The nanobody covered a patch of the bacterial protein ApaG made mostly of beta strands, with loops and a short helix at its edges. Small and hydrophobic side chains lay there alongside polar and charged ones.

Target sequence: MHTTDSQPSARPDTPPDIEVIAVPTFLAQHSDVTQNRFVFAYSITLHNRGHEAARLLERHWIITHADGQTEVVRGPGVVGEQPLLEPGASYTYSSGAVIPTPVGTMHGDYLFVRANGERFTVPIPSFTLSIPRVLH

Starting nanobody: QVQLVESGGGLVQAGGSLRLSCAASGSSGLVLGMGWYRQAPGKQRELVAAINILGGINYADSVKGRFTISRDNAKNTVYLQMNSLKPGDTAVYYCNLKLLSPSPTKEYWGQGTQVTVSS

Structure prediction before any mutation:
Amino acid sequence: MHTTDSQPSARPDTPPDIEVIAVPTFLAQHSDVTQNRFVFAYSITLHNRGHEAARLLERHWIITHADGQTEVVRGPGVVGEQPLLEPGASYTYSSGAVIPTPVGTMHGDYLFVRANGERFTVPIPSFTLSIPRVLH
Amino acid sequence: QVQLVESGGGLVQAGGSLRLSCAASGSSGLVLGMGWYRQAPGKQRELVAAINILGGINYADSVKGRFTISRDNAKNTVYLQMNSLKPGDTAVYYCNLKLLSPSPTKEYWGQGTQVTVSS
Repeated sequence: MHTTDSQPSARPDTPPDIEVIAVPTFLAQHSDVTQNRFVFAYSITLHNRGHEAARLLERHWIITHADGQTEVVRGPGVVGEQPLLEPGASYTYSSGAVIPTPVGTMHGDYLFVRANGERFTVPIPSFTLSIPRVLH
Repeated sequence: QVQLVESGGGLVQAGGSLRLSCAASGSSGLVLGMGWYRQAPGKQRELVAAINILGGINYADSVKGRFTISRDNAKNTVYLQMNSLKPGDTAVYYCNLKLLSPSPTKEYWGQGTQVTVSS
């Protein structure tokens, strides 16, 4: 996978550079601490920095709770869509997760396809789901 | 069982207004979003307006400034105020609900309500 960090430089035949940015938010109004129900929204932005269009086909999430238990979510598309990302385009969506602990993590990948039928995966960097600290 | 009850469609002259509503009942999961799509004869269904779980709103470019989506969270009801209607707005309008219960995300659609804009 090529990014701007420590990854190797892109070659002509490497997968497109699709940047993934995740922003989680705790939803207190949907949560119930007395029932160990912690609800988070997350906004995902996908930005195609490559030179070829790519269509998102599938999502794959690994959700880890603070107690060490994991959930795996696989499915077609995101929020009912399989967006086509033209070169330079961005696509943003919001979804949610319900976990039984006040802290957890999410990571995973997306499956994309090019016009020539080549499939490739794009990693989703790990991000933390956490309730806010209590402030006085 | 999720039910979506749409209302407010009809026939209106160009330049007129209509207000659509869609009430969701029977949902036992987390509502990720609600919105409106439309489909004209011979065309593909397209997004009109949607509100996501964070309250973020997305409009199709063709309706910005003319249509307004709003939501009553207590009633799980979404509204579409349609002003300055044009003949090109003629379509069947469908309510859409995206629900996390528990996984994967499920999508629900209303039966559709016809909006017809005459010259």

Residues are numbered sequentially along each chain, without an antibody numbering scheme. Every structure and binding outcome here came from computation, and none was measured.

At the start, the binder's CDR1 loop placed Leu30 against target His30 and Val39, and Leu32 against target Ser95. In CDR2, Asn52, Ile53 and Leu54 met target Ser94, Leu27 and Ala41, respectively. In CDR3, Lys98 and Leu100 rested on target Val79 and Gly96, while framework Tyr37 hydrogen-bonded to target Glu81. Each step modified the working design, the best one so far. Substitutions always refer to the binder.

## Step 1: Position 33

Changing Gly33 to Lys in CDR1 was predicted to be helpful. Neither residue touched the target consistently. Elsewhere, Leu32 gained packing on target Val79 and Pro102 a backbone hydrogen bond to target Arg59, while Tyr37 lost its bond to target Glu81. The benefit may have been indirect, perhaps from restraining a flexible loop. Lys33 was kept.

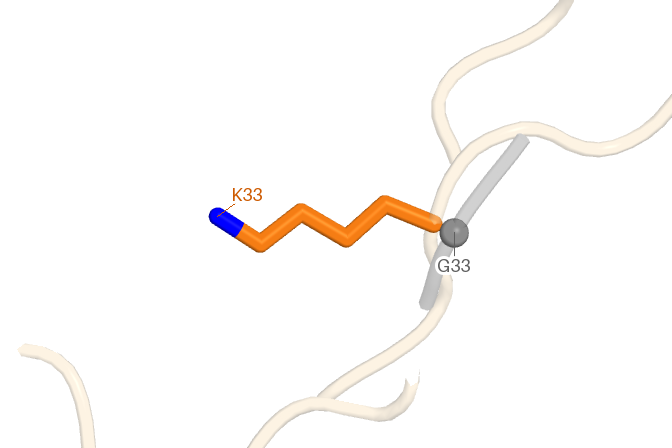
Gly33 to Lys, with no target residue near enough to draw; close-ups show the old side chain gray, the new one orange and target residues blue. Each close-up shows one of several predicted models, with close polar atoms joined by dashes; a bond that most other predictions lack is treated as absent in the text.

## Step 2: Position 32

With Leu32 to Asp in CDR1, computed binding fell sharply. Leucine had packed against target Val79 and Ser95, but the variant had no reliable binding pose. Burying a carboxylate there would probably cost its hydration with little in return. Leu32 stayed.

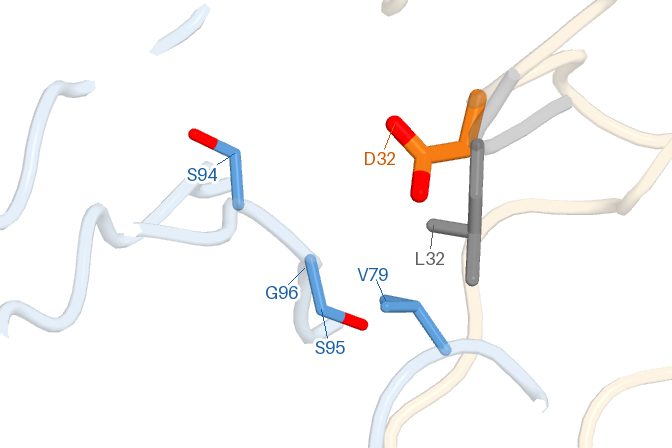
Leu32 to Asp, with target Val79, Ser94, Ser95 and Gly96.

## Step 3: Position 102

Pro102 to Ile in CDR3 was expected to give a weaker binder. The backbone hydrogen bond to target Arg59 disappeared, and isoleucine found no lasting partner. Ser103 also lost its bond to the backbone of target Arg74, and Pro104 left target Pro76, suggesting that the loop had shifted. Proline was retained.

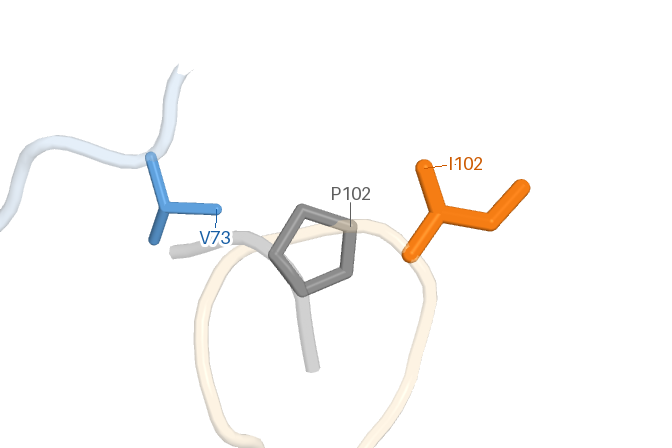
Pro102 to Ile, with target Val73.

## Step 4: Position 54

Leu54 to Met in CDR2 was predicted to be harmless, though no improvement. Leucine had packed on target Thr25 and Ala41, whereas methionine lay on Ala41, Ser43 and Ser94. This stretch of sheet apparently accepted either hydrophobic shape. The working design kept leucine.

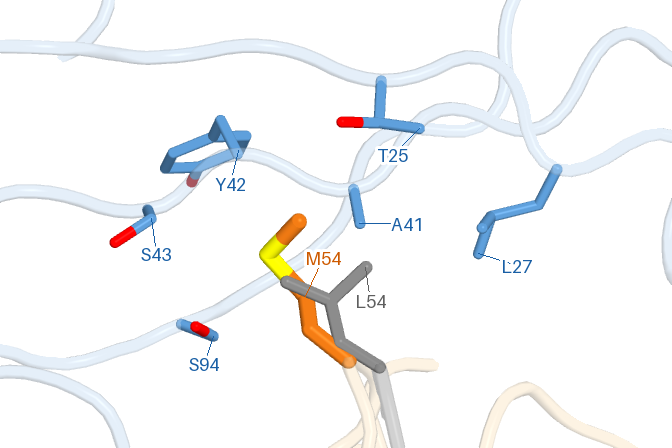
Leu54 to Met, with target Thr25, Leu27, Ala41, Tyr42, Ser43 and Ser94.

## Step 5: Position 104

Computed binding hardly moved with Pro104 to Val in CDR3. Proline had rested on target Pro76, while valine only grazed target Arg59. Leu100, Pro102 and Ser103 lost contacts, but Lys98 gained a hydrogen bond to the target's Val79 backbone and a salt bridge to its Glu81. These changes may have cancelled out, and valine was not adopted.

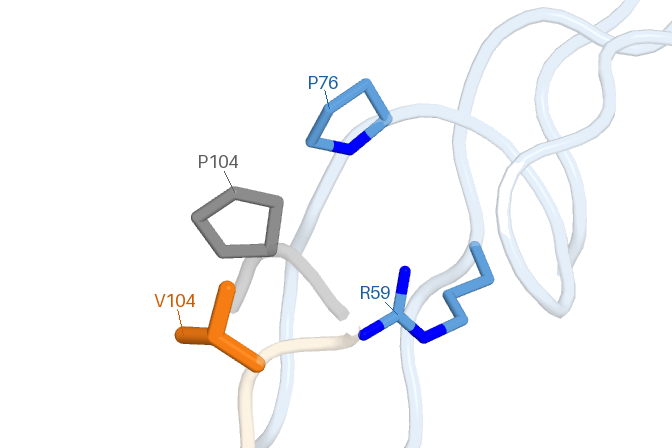
Pro104 to Val, with target Arg59 and Pro76.

## Step 6: Position 53

Ile53 to Lys in CDR2 was predicted to be very harmful. Isoleucine had packed against target Leu27, and with lysine no dependable complex emerged. A long, charged side chain was probably a poor match for that hydrophobic neighbor. The substitution was dropped.

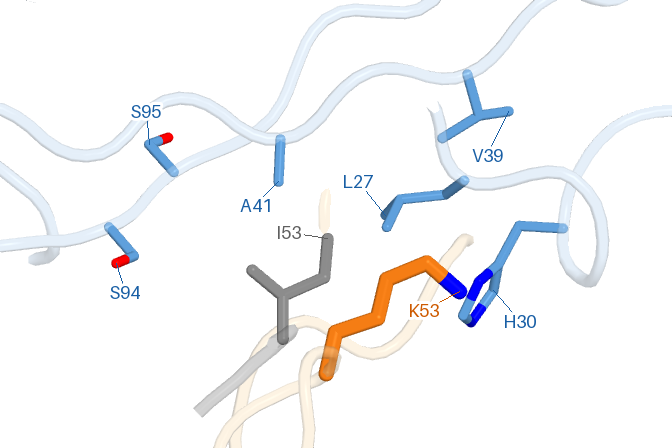
Ile53 to Lys, laid onto the earlier pose, with target Leu27, His30, Val39, Ala41, Ser94 and Ser95.

## Step 7: Positions 30, 102 and 103

Combining Leu30 to Phe, Pro102 to Phe and Ser103 to Leu gave what was expected to be a much weaker binder. Leu30 had fitted against target His30, Val39 and Gly96, while the CDR3 pair had hydrogen-bonded to target Arg59 and the Arg74 backbone. The variant's placement was uncertain. Added bulk might have disturbed either loop, and no single substitution could be blamed. None was kept.

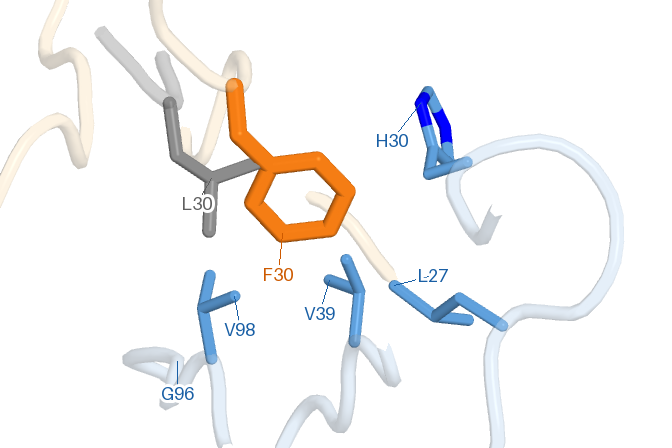
Leu30 to Phe, with target Leu27, His30, Val39, Gly96 and Val98.

## Step 8: Positions 32, 52 and 103

Leu32 to Asn, Asn52 to Gly and Ser103 to Thr together sent computed binding far down, and all were discarded. No trustworthy pose remained. Previously, Leu32 had packed on target Val79 and Ser95, Asn52 had brushed target Ser94, and Ser103 had bonded to the target's Arg74 backbone. A polar residue at 32 was a plausible cause, given step 2, but was not isolated here.

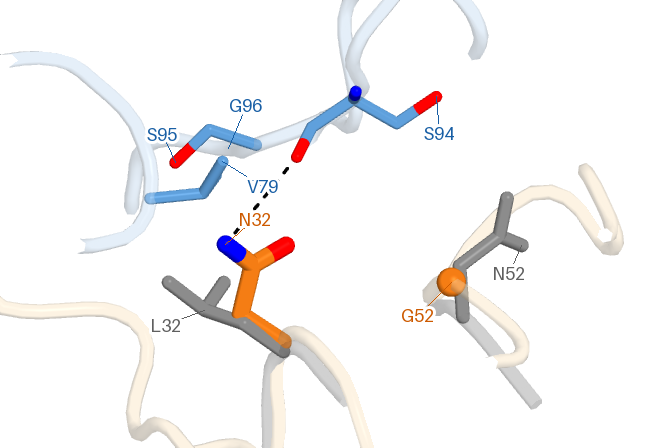
Leu32 to Asn and Asn52 to Gly, with target Val79, Ser94, Ser95 and Gly96.

## Step 9: Position 30

On its own, Leu30 to Tyr in CDR1 was predicted to be severely harmful. Leucine's fit against target His30, Val39 and Gly96 gave way to an unresolved pose. Together with the phenylalanine in step 7, this suggested too little room for an aromatic ring. Leucine remained.

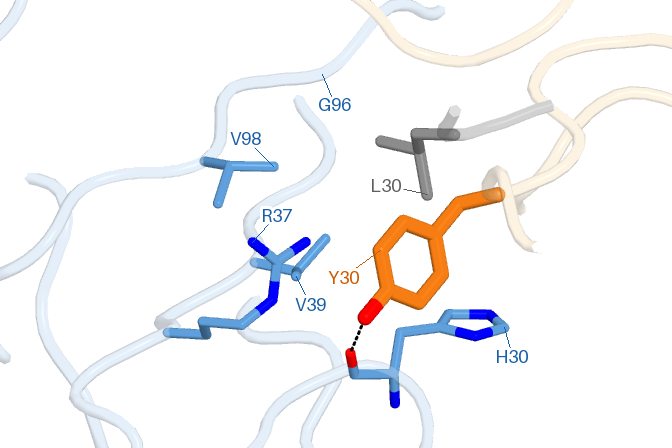
Leu30 to Tyr, with target His30, Arg37, Val39, Gly96 and Val98.

## Step 10: Position 98

Computed binding went up with Lys98 to Arg in CDR3. Both side chains packed on target Val79, so the contact differences lay elsewhere. Lys33 now hydrogen-bonded to the Val79 backbone and formed a salt bridge with target Glu81, which Tyr37 also bonded again. Leu32 lost its Val79 contact, and Pro102 and Ser103 their hydrogen bonds. Arginine may have favored a better seating on this target loop, and it joined the working design.

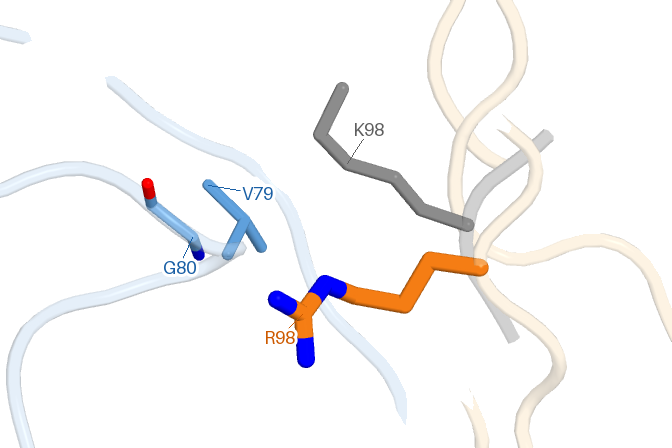
Lys98 to Arg, with target Val79 and Gly80.

## Step 11: Position 32

Leu32 to Arg was expected to make a far weaker binder and was rejected. Leucine had still packed on target Ser95, whereas the arginine variant could not be placed reliably. Both charges had now fared badly here, suggesting a need for a compact, nonpolar side chain.

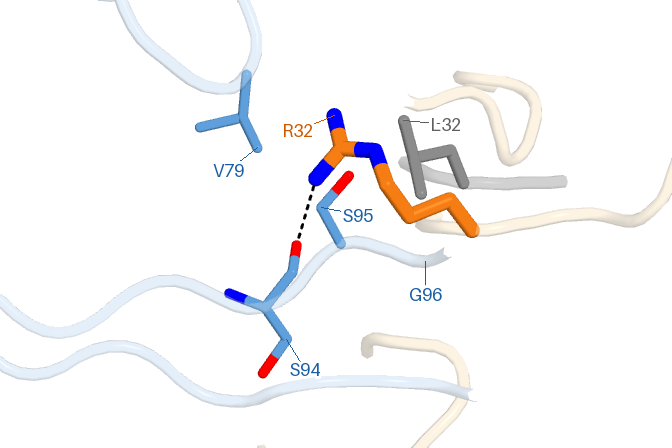
Leu32 to Arg, with target Val79, Ser94, Ser95 and Gly96.

## Step 12: Positions 52, 101 and 103

Asn52 to Phe in CDR2, with Ser101 to Leu and Ser103 to Arg in CDR3, was predicted to be helpful. Asparagine had touched target Ser94, and phenylalanine extended this packing to Val79 and Tyr93. Neither serine had held a steady contact. Now Leu101 skimmed target Val39 and Val98, while Arg103 packed on Val98 and made a salt bridge with target Glu71.

Asn58 also gained a hydrogen bond to the target's Thr92 backbone, although Ile53 lost packing on target Leu27 and Ser95. Both the broader nonpolar contact and the charge pair could have contributed. All three substitutions were carried forward.

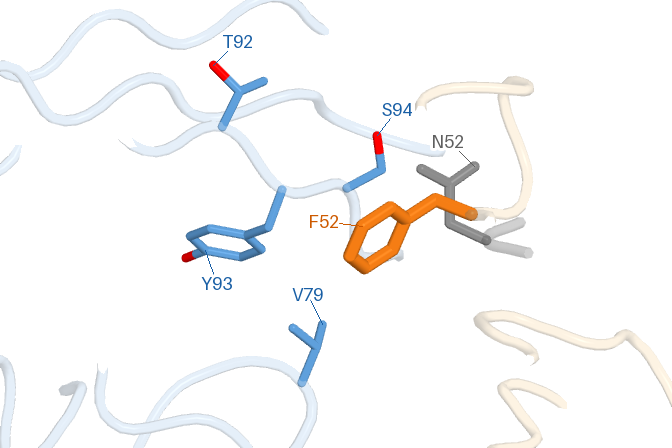
Asn52 to Phe, with target Val79, Thr92, Tyr93 and Ser94.

## Step 13: Positions 53, 58 and 100

Computed binding dropped steeply with Ile53 to Leu, Asn58 to Phe and Leu100 to Met. Ile53 had lightly touched target Leu27, Ala41 and Ser94, whereas leucine packed on Ala41 and Ser95. Phe58 traded the bond to the target's Thr92 backbone for packing on Tyr91, and Met100 added target Ala97 to the existing Gly96 contact. Phe52 lost target Ser94, and Arg103 lost target Val98. The missing hydrogen bond may have mattered, but the contacts did not readily explain so large a fall. The set was discarded.

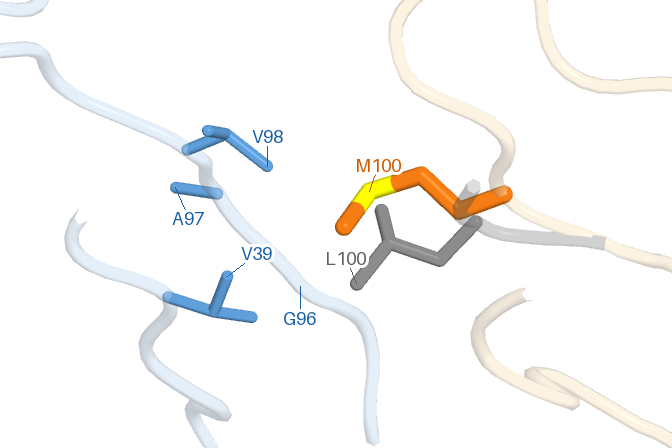
Leu100 to Met, with target Val39, Gly96, Ala97 and Val98.

## Step 14: Position 52

Phe52 to His was predicted to be harmful. Histidine still packed on target Val79 and Tyr93 but lost Ser94. New packing by Lys33 and Leu54 evidently did not compensate. The smaller, more polar ring probably covered this patch less well, supporting a contribution from phenylalanine in step 12. Phe52 stayed.

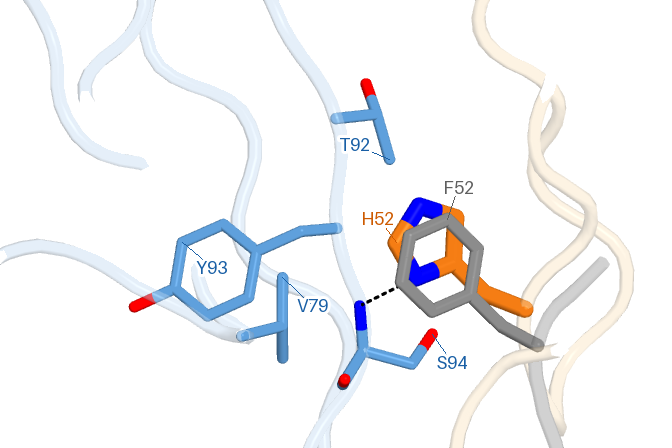
Phe52 to His, with target Val79, Thr92, Tyr93 and Ser94.

## Step 15: Positions 58, 98 and 101

A much weaker binder was expected from Asn58 to Asp, Arg98 to Lys and Leu101 to Arg. Asp58 lost the bond to the target's Thr92 backbone and only grazed Tyr91. Unlike asparagine, aspartate normally has no side-chain hydrogen to donate. Lys98 kept the target Val79 contact but reversed a favorable substitution, and Arg101 lacked leucine's light contacts with target Val39 and Val98. Any of these could have contributed, and none was retained.

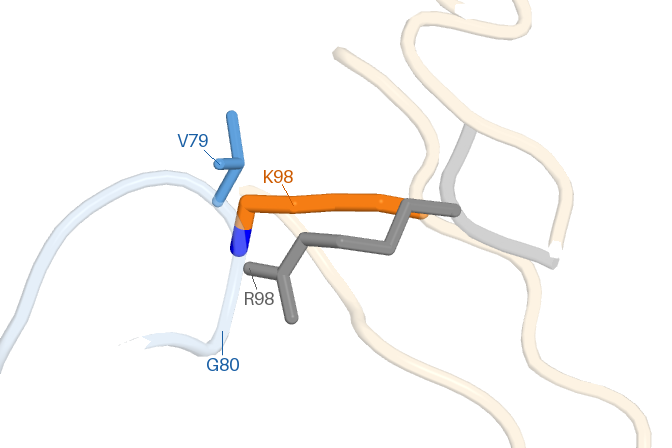
Arg98 to Lys, with target Val79 and Gly80.

## Step 16: Positions 32, 53 and 102

Leu32 to Ile, Ile53 to Val and Pro102 to Gly together raised computed binding. Ile32 preserved the packing on target Ser95, and Val53 replaced glancing contacts with packing on target Ser94 and Ser95. Position 102 had no steady partner before or after. Leu30 gained target Leu27 and Leu54 gained target Ser43 and Ser94, while Lys33 lost its salt bridge and Arg103 its contact with target Val98. Compact branched residues may have let the loops settle against the sheet, though individual effects were not separable. All three entered the working design.

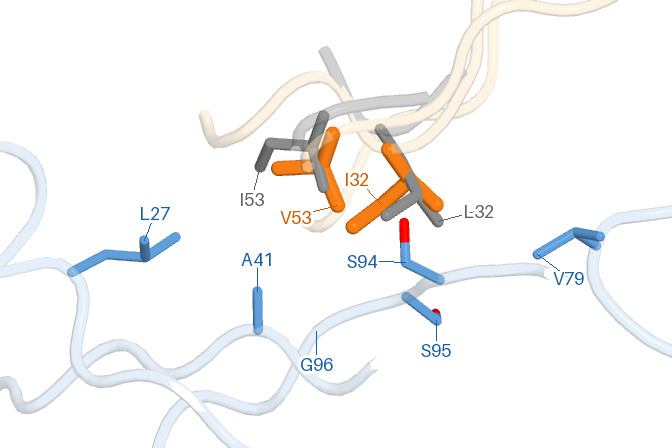
Leu32 to Ile and Ile53 to Val, with target Leu27, Ala41, Val79, Ser94, Ser95 and Gly96.

## Step 17: Position 107

Glu107 to Thr in CDR3 was predicted to be essentially neutral. Glutamate had only brushed target Gly80, and threonine made no lasting contact, as might be expected at the interface's edge. Val53 gained packing on target Ala41, but Arg98 came near the like-charged target Arg59. Glu107 was retained.

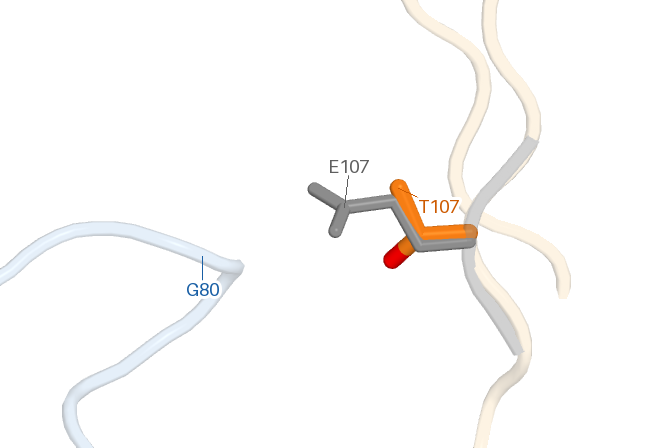
Glu107 to Thr, with target Gly80.

## What the predictions favor

The best design came from step 16 and was expected to be a far stronger binder than the start, with a confidently modelled interface.

Final nanobody: QVQLVESGGGLVQAGGSLRLSCAASGSSGLVIKMGWYRQAPGKQRELVAAIFVLGGINYADSVKGRFTISRDNAKNTVYLQMNSLKPGDTAVYYCNLRLLLGRPTKEYWGQGTQVTVSS

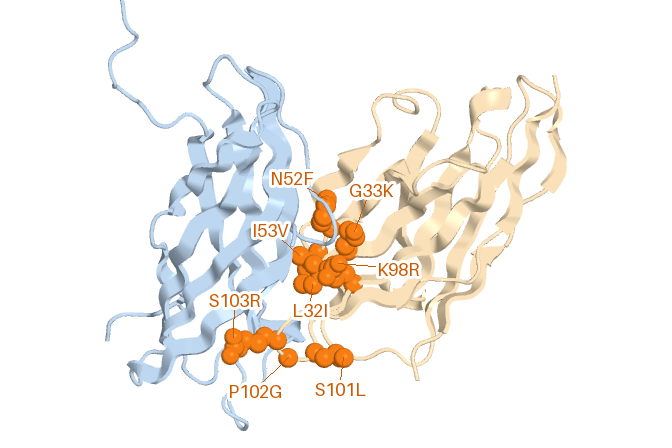
The final complex, with the target pale blue, the binder pale orange and side chains differing from the start as orange spheres.

The predictions favored modestly sized aliphatic residues over the target's sheet and its border. Binder Leu30 met target Leu27 and His30, Ile32 and Val53 covered Ser95, Leu54 lay on Ala41, Ser43 and Ser94, and Leu100 spanned Gly96 to Val98. An aromatic ring suited binder position 52, where phenylalanine packed on target Val79 and Tyr93.

Polar partners surrounded this core. Binder Lys33 and Asn58 bonded to the target backbone at Val79 and Thr92, and Arg98, preferred to lysine, packed on Val79. Framework Tyr37 and Leu47 engaged target Glu81, while Arg103 paired with target Glu71, packed on Val73 and bonded to the Val72 backbone.

The predictions argued against charge at binder positions 32 and 53, aromatic bulk at 30 and histidine at 52. Replacing Asn58 also looked risky, although it was tried only in combinations.